The target is a STAS domain-containing protein from Tumebacillus, possibly a single domain of it: MLQYRLDVDTNRIYGERAEEILSSQHTHSLERLLPLTKPGFTVLIDLSKLNPEHLTLLTDNHPILLDYGVKRCAYLSSDYGTLGVLMKELRKRVAPPVERGYFTRRHDALRFLIEEKVEYAQ

The starting antibody Fv, with each chain numbered sequentially: VH: EVKLEESGGGLVQPGGSMKLSCVASRFPLRSRAMNWVRQSPEKGLEWVAQIGSSSLGGATHYAESVKGRFTISRDDSKSSVYLQMNNLRAEDTGIYYCTGRPFKNWGQGTLVTVSA VL: DIVMTQAAPSVPVTPGESVSISCRSSKSLQHSNGVNFLYWFLQRPGQSPQLLIYRAAYRASGVPDRFSGSGSGTAFTLRISRVEAEDVGVYYCMQDYETPYTFGAGTKLELK

Modelled complex:
Amino acid sequence: MLQYRLDVDTNRIYGERAEEILSSQHTHSLERLLPLTKPGFTVLIDLSKLNPEHLTLLTDNHPILLDYGVKRCAYLSSDYGTLGVLMKELRKRVAPPVERGYFTRRHDALRFLIEEKVEYAQ
Amino acid sequence: EVKLEESGGGLVQPGGSMKLSCVASRFPLRSRAMNWVRQSPEKGLEWVAQIGSSSLGGATHYAESVKGRFTISRDDSKSSVYLQMNNLRAEDTGIYYCTGRPFKNWGQGTLVTVSA
Amino acid sequence: DIVMTQAAPSVPVTPGESVSISCRSSKSLQHSNGVNFLYWFLQRPGQSPQLLIYRAAYRASGVPDRFSGSGSGTAFTLRISRVEAEDVGVYYCMQDYETPYTFGAGTKLELK
């Protein structure tokens, strides 16, 4: 089961597979969290514990993220194979004006979600 | 493209029954609460019923004016939402739409006329 | 139930004018994180409602930038700059802060 939380201060949704109910009261479904976001929110999905069935769910949920004005999505896994499969599946879904990044390290994913764009040489 | 299509409306006598359907195309229902909203000249737009996403247990909510008479249901494998309407009254007449948060997508509506 | 009030049932306008449509709620629609659960729709004759503004201030995709929303809490405004003929119809506000979701009675925009 995918579980989500919203960090209101950064306007960011985090998603991961939960093997058990966490003690945090902030773990919710996308349906409950998306109404609380502001347009331009970002999403970080940790894929480390996902199986192929969950990748389909991620791609199926993409349209609802667009309806709420998602800006960037970062996908995190230490497994390059998992990232490659997801990238291939998301390309099939038509690319709206949403930037996607695929990362093996969490700090790289977070940096991607924070940066607007680099307009300076060097 | 995303499409919602309502059907099942028509003419019915007071006390009768009718079932409305809403079929979604390229609009995944599993993660969404879905709503029926009706419109009449006298009451304008009126929310009727909601069914929560299957992942949240599919909880149902109803407007007081239809509670006990209407039943909302869903079948995600058929990309469909239904509204069973029993013991219909004249004030139930209107155009019935299906929609979901954040309310970007609406069907074209199906007309229900309750008349003796 | 939250009562949504649109005080003006109709507003006549000349093409090219700017207009504002007001909506008030009987209860604050603002969440503790600052988000307002308020929506604006346009319904053109013979058509379904069309989302213009969500969360009080944000234009839905494809909606012209001459439409803007403002307000918070219990008082909200839809502004239409440089009204065009295609803007004719009925404008509704709606809240989804809590069920039952409720709509205003509508404000009809008519060309003079």
């Amino acid at each position: 089961m995918l579980q989500y939380r919203l960090d209101v201060d950064t306007n960011r949704i985090y998603g991961e597979r939960a093997e058990e109910i966490l003690s945090s009261q902030h773990t919710h479904s996308l349906e409950r969290l998306l109404p609380l976001t502001k347009p331009g929110f970002t999403v970080l999905i940790d894929l480390s514990k996902l199986n192929p069935e969950h990748l389909t769910l991620l791609t199926d949920n993409h349209p609802i993220l667009l309806d709420y004005g998602v800006k960037r999505c970062a996908y995190l896994s230490s497994d390059y194979g998992t990232l490659g499969v997801l990238m291939k599946e998301l390309r099939k879904r038509v690319a709206p004006p949403v930037e996607r990044g695929y990362f093996t390290r969490r700090h790289d994913a977070l940096r991607f979600l924070i940066e607007e764009k680099v307009e300076y040489a060097q | 493209e995303v499409k919602l299509e309502e059907s099942g409306g028509g003419l019915v006598q007071p006390g009768g029954s009718m079932k409305l359907s809403c079929v979604a195309s390229r609009f995944p229902l599993r993660s969404r609460a879905m709503n029926w909203v009706r419109q009449s000249p006298e009451k304008g737009l009126e929310w009727v019923a909601q069914i929560g996403s299957s992942s949240l247990g599919g909880a149902t909510h109803y407007a007081e004016s239809v509670k006990g008479r209407f039943t909302i249901s869903r079948d995600d494998s058929k990309s469909s939402v239904y509204l069973q309407m029993n013991n219909l009254r004249a004030e139930d007449t209107g155009i019935y739409y299906c929609t979901g948060r954040p309310f970007k997508n609406w069907g074209q509506g199906t007309l229900v006329t309750v008349s003796a | 139930d939250i009562v949504m009030t649109q005080a003006a049932p109709s507003v006549p306008v000349t093409p090219g004018e700017s207009v504002s449509i007001s909506c008030r709620s009987s209860k604050s629609l603002q969440h503790s994180n600052g988000v307002n659960f308020l929506y604006w729709f346009l319904q053109r004759p013979g058509q379904s409602p069309q989302l213009l503004i969500y969360r009080a201030a944000y234009r839905a995709s494809g909606v012209p930038d001459r439409f803007s929303g403002s307000g918070s809490g219990t008082a909200f405004t839809l502004r239409i700059s440089r009204v065009e003929a295609e803007d004719v119809g009925v404008y509704y506000c709606m809240q989804d802060y809590e069920t039952p979701y409720t709509f205003g009675a509508g404000t009809k925009l008519e060309l003079k």

None of these binders has been made or tested; all structures and binding effects are predictions.

The first mutant combines heavy S53Y and R101W. S53 hydrogen-bonds to target E31, and R101 rests against target P35 and Y68. Predicted affinity goes down sharply. No reliable bound arrangement emerges, perhaps because one or both aromatic rings need more room than is available.

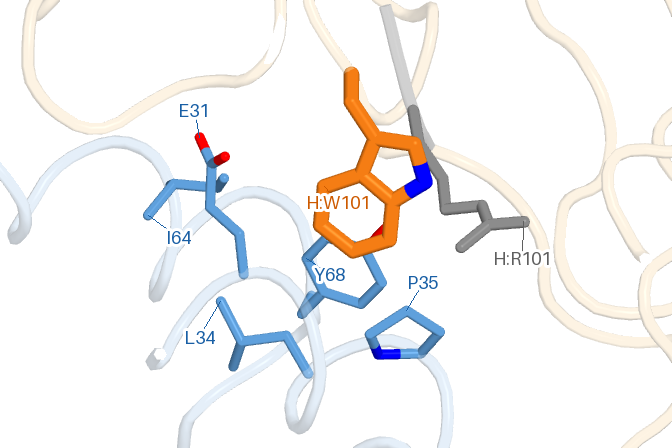
Heavy R101W near target P35 and Y68, with the old side chain gray, the new one orange and target residues blue. In every panel, a dashed line is a polar contact in that particular model; a bond that most other predictions lack is treated as absent in the text.

Heavy R101W is next paired with heavy P102M, replacing a proline that lies against target D67 and Y68. Binding is expected to decrease greatly relative to the starting design. Again the complex is uncertain. Tryptophan is the shared suspect, though losing proline could also loosen CDR-H3.

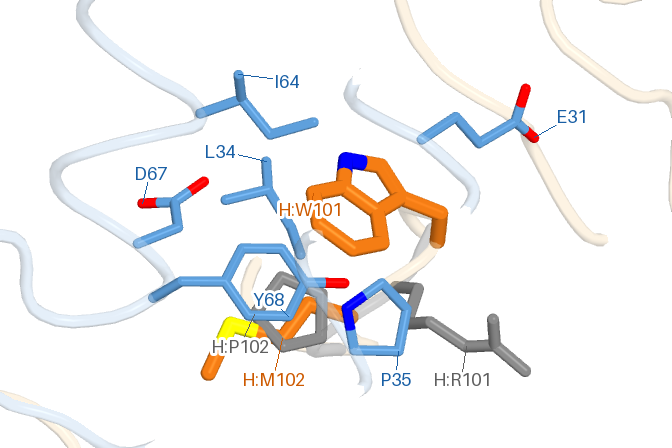
Heavy R101W and P102M, overlaid on the earlier design's pose, near target P35, D67 and Y68.

Heavy L56Q alters a leucine touching target S29, E31 and R32, while light V35L alters a valine beside target K38. With both in place, modelled binding stays about level. Q56 keeps only E31, while L35 adds target L36, so loss and gain may cancel. Neither is kept.

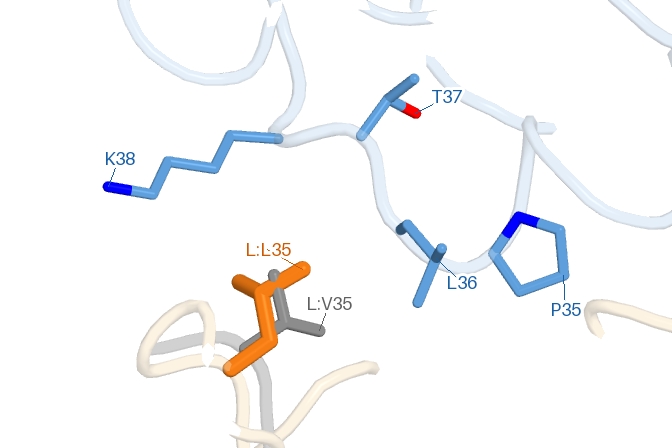
Light V35L beside target L36 and K38.

Heavy A33K comes with light H31Q. A33 has a backbone hydrogen bond to target E31, and H31 leans on target L36. Predicted binding is impaired. K33 keeps the bond and lies against E31 but forms no salt bridge, while Q31 hardly reaches L36. Burying lysine or losing the histidine's packing could be the cost.

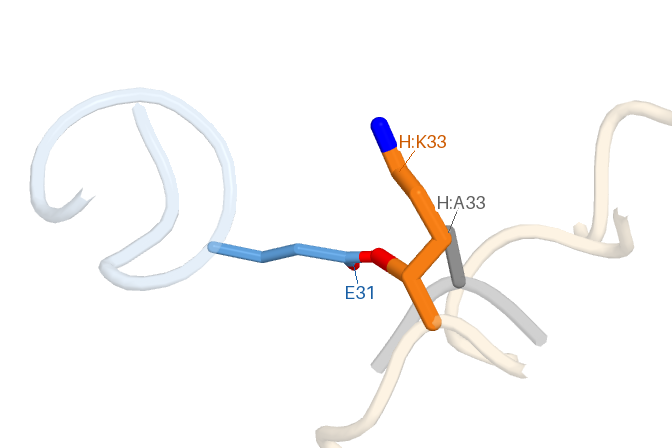
Heavy A33K beside target E31.

Heavy S53T and K104R change the serine bonded to target E31 and a lysine grazing target D67. This mutant is likely on par with the starting design in predicted affinity. T53 both bonds to and presses against E31, and heavy R104 and R30 form salt bridges with target D67 and D60. Heavy P28, S31 and A33 lose contacts, however, possibly offsetting those gains. The starting design stays.

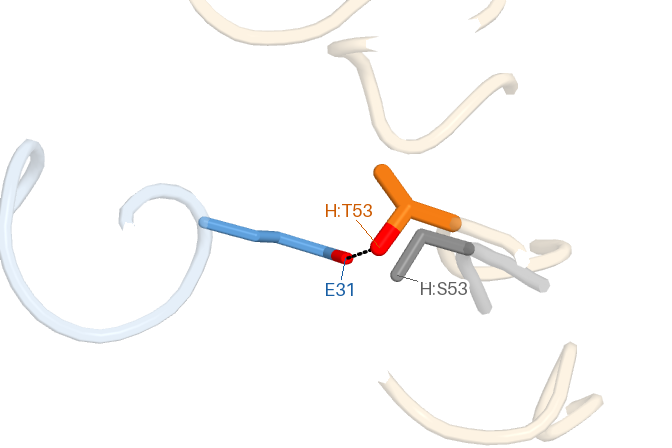
Heavy S53T beside target E31.

Heavy R32F replaces an arginine that touches target I64 and forms a salt bridge with D67, and light Y54L replaces a framework tyrosine against target P39. Predicted affinity goes up, and both mutations carry forward. F32 covers target P63 and I64, light L54 retains P39, and heavy K104 and N105 take up D67. A ring plausibly suits this nonpolar patch, though the two mutations' contributions cannot be separated.

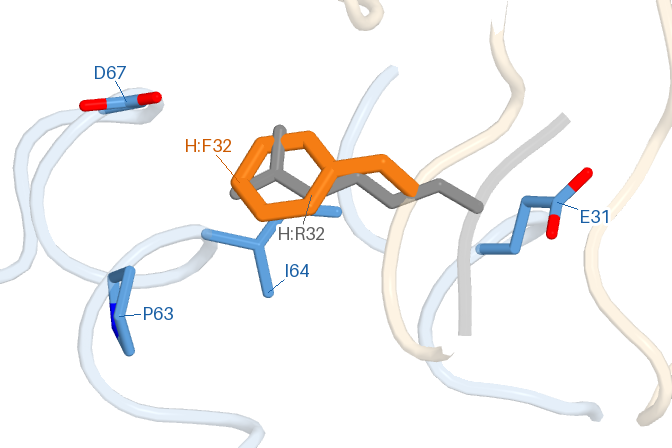
Heavy R32F among target P63, I64 and D67.

Heavy G52N and R101P alter a glycine at the fringe of target E31 and the arginine on target P35. Binding is expected to fall far below that of the best design so far. The complex cannot be modelled with confidence. Proline may distort CDR-H3, or asparagine may crowd the space glycine leaves.

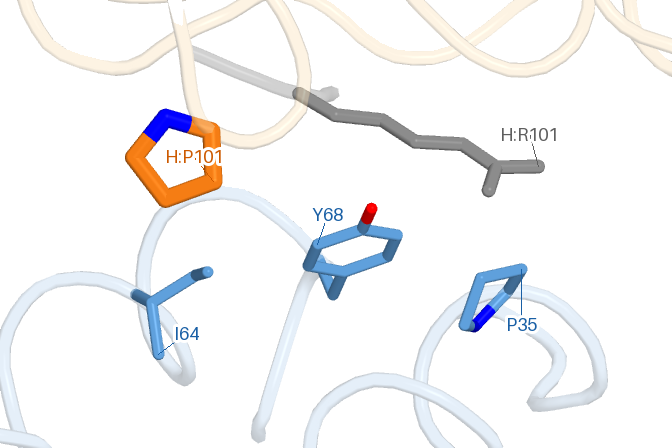
Heavy R101P near target P35, I64 and Y68.

Heavy G52H and S53R both face target E31, which the glycine skims and the serine hydrogen-bonds. With these in place, computed binding falls. H52 gains a hydrogen bond to E31, while R53 keeps only a backbone bond and packing, without a salt bridge. Complementary charge seems of little use when a side chain is too long to pair up.

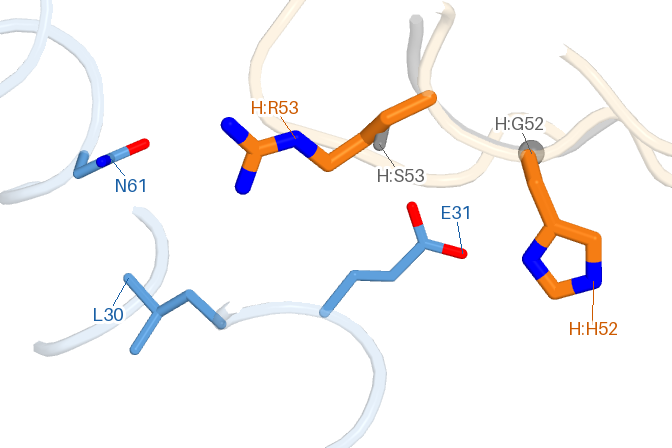
Heavy G52H and S53R near target L30, E31 and N61.

Heavy S31R replaces a serine hydrogen-bonded to target N61 and the D60 backbone, and heavy L56F replaces the leucine across target S29, E31 and R32. Predicted binding is severely impaired. R31 only brushes target E31 and N61, and F56 loses E31. The larger side chains appear to give up close contacts without replacing them.

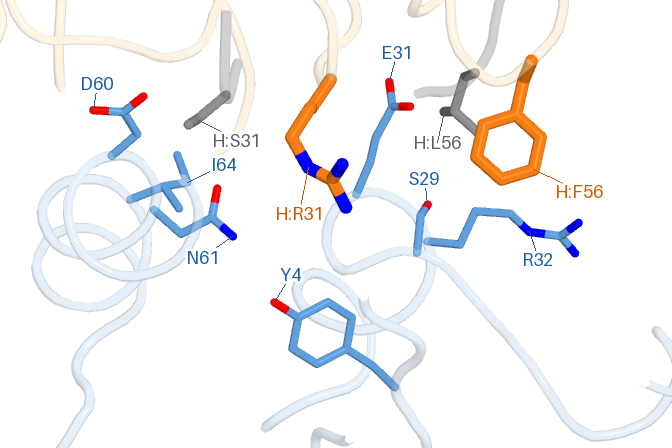
Heavy S31R and L56F near target S29, E31, R32, D60 and N61.

Heavy S53T returns at target E31, now with light R55K, whose arginine lies on target P35 and bonds to its backbone. The pair is predicted to bind more tightly than the best design so far, and is kept. T53 adds packing to its E31 bonds. K55 hydrogen-bonds to the backbone of target L34, P35 and T37, also bonds to the T37 side chain, and touches P35 and Y68. Its compact ammonium group probably suits the carbonyls exposed at this helix end, though threonine may share the credit.

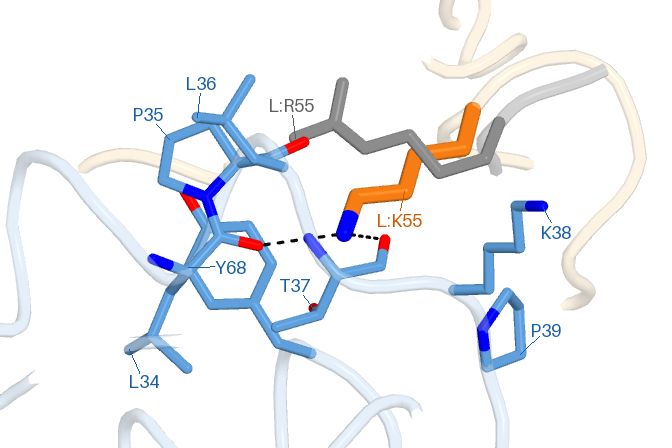
Light R55K among target L34, P35, T37 and Y68.

Heavy R101S and N105D change the arginine on target P35 and an asparagine now barely reaching target D67. Predicted affinity stays about the same, and neither is retained. S101 only skims target I64 and Y68, D105 puts like charge near D67, and heavy R30 gains target L57. The contacts do not readily explain the tolerance, but arginine at heavy 101 appears dispensable.

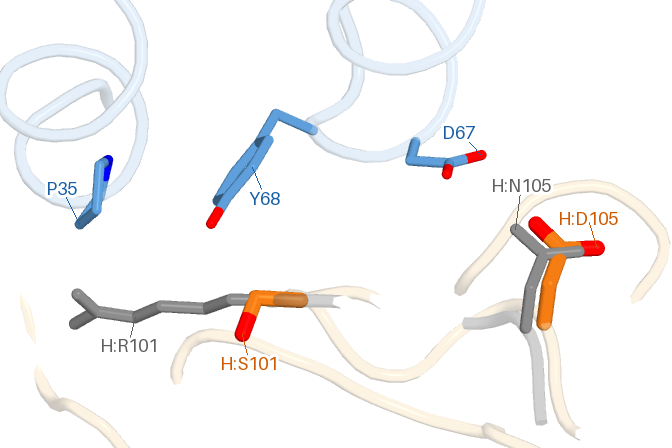
Heavy R101S and N105D near target P35, D67 and Y68.

Heavy S31V removes the serine's hydrogen bonds to target D60 and N61, while heavy L56T replaces a leucine now touching target Q25, S29 and E31. Binding is expected to increase over the best design so far, and both carry forward. V31 settles against target D60 and I64, while T56 hydrogen-bonds to E31 and contacts R32. Valine may extend the nonpolar cover of I64, and threonine offers the carboxylate a hydroxyl; either could drive the gain.

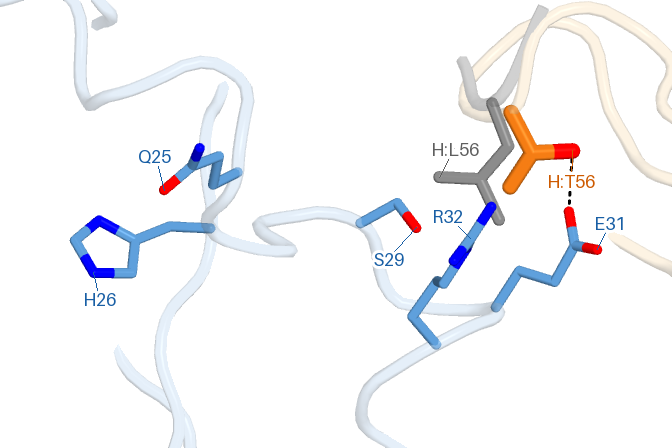
Heavy L56T near target Q25, S29, E31 and R32.

Heavy V31R and T53N replace the valine on target D60 and I64 and the threonine bonded to target E31. With these in place, modelled binding falls. R31 bonds to target N61 and the L57 backbone but leaves I64, while N53 preserves the E31 contacts. Light N33 also loses a backbone bond to target K38. The new polar contacts may not repay these losses.

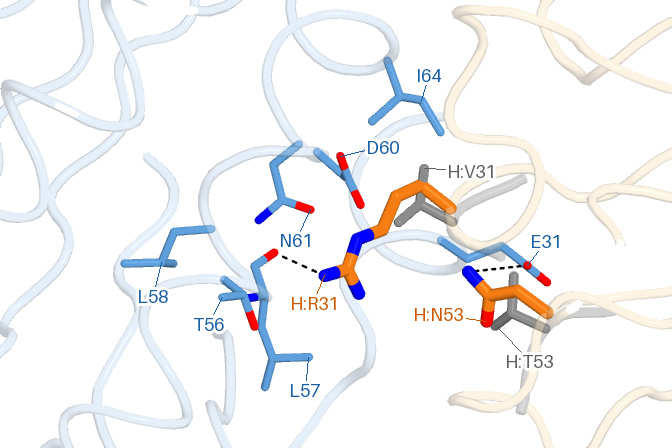
Heavy V31R and T53N near target E31, L57, D60, N61 and I64.

Heavy R101Y and light F37V change two residues resting on target P35. Predicted binding is greatly impaired. No dependable complex emerges. Tyrosine may crowd the site, as suspected for tryptophan, while valine may leave the proline uncovered.

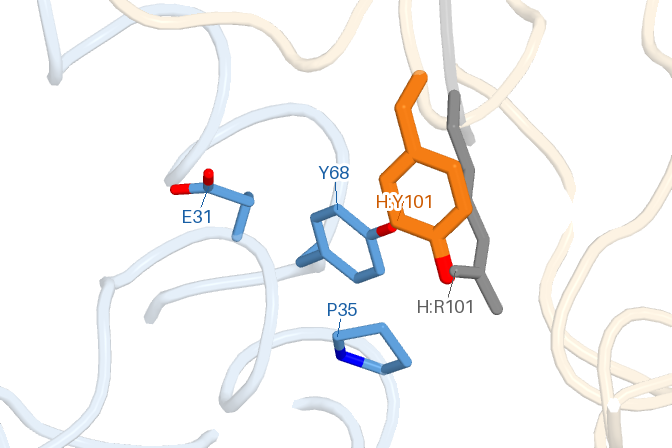
Heavy R101Y near target E31, P35 and Y68.

The best design overall carries heavy S31V, R32F, S53T and L56T with light Y54L and R55K. It has a confidently modelled interface and is predicted to bind far better than the start: VH: EVKLEESGGGLVQPGGSMKLSCVASRFPLRVFAMNWVRQSPEKGLEWVAQIGTSSTGGATHYAESVKGRFTISRDDSKSSVYLQMNNLRAEDTGIYYCTGRPFKNWGQGTLVTVSA VL: DIVMTQAAPSVPVTPGESVSISCRSSKSLQHSNGVNFLYWFLQRPGQSPQLLILKAAYRASGVPDRFSGSGSGTAFTLRISRVEAEDVGVYYCMQDYETPYTFGAGTKLELK

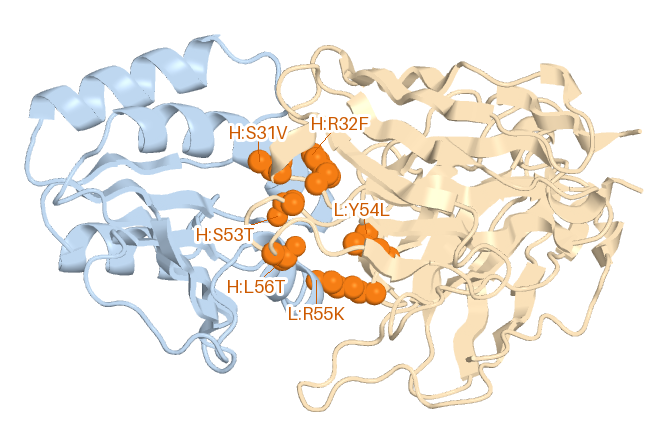
The final complex, with the target pale blue, the binder pale orange and side chains that differ from the start as orange spheres.

For this target, the predictions favor small hydroxyl side chains at heavy 53 and 56 around target E31, and nonpolar ones at heavy 31 and 32 over target I64 and P63. They favor lysine at light 55 against the target L34 to T37 backbone, with leucine at light 54 beside target Y68. Light F37 and H31 cover target P35 and L36, while heavy R30 pairs with target D60, and heavy P102, K104 and N105 meet D67. These are sensible contacts to retain.

The predictions argue against aromatics or proline at heavy 101, arginine at heavy 31, and larger side chains at heavy 33 and 52 or bulky ones at heavy 53 and 56. Every mutation was tried in a pair, so these preferences remain inferences, but close fit appears to matter more than added charge.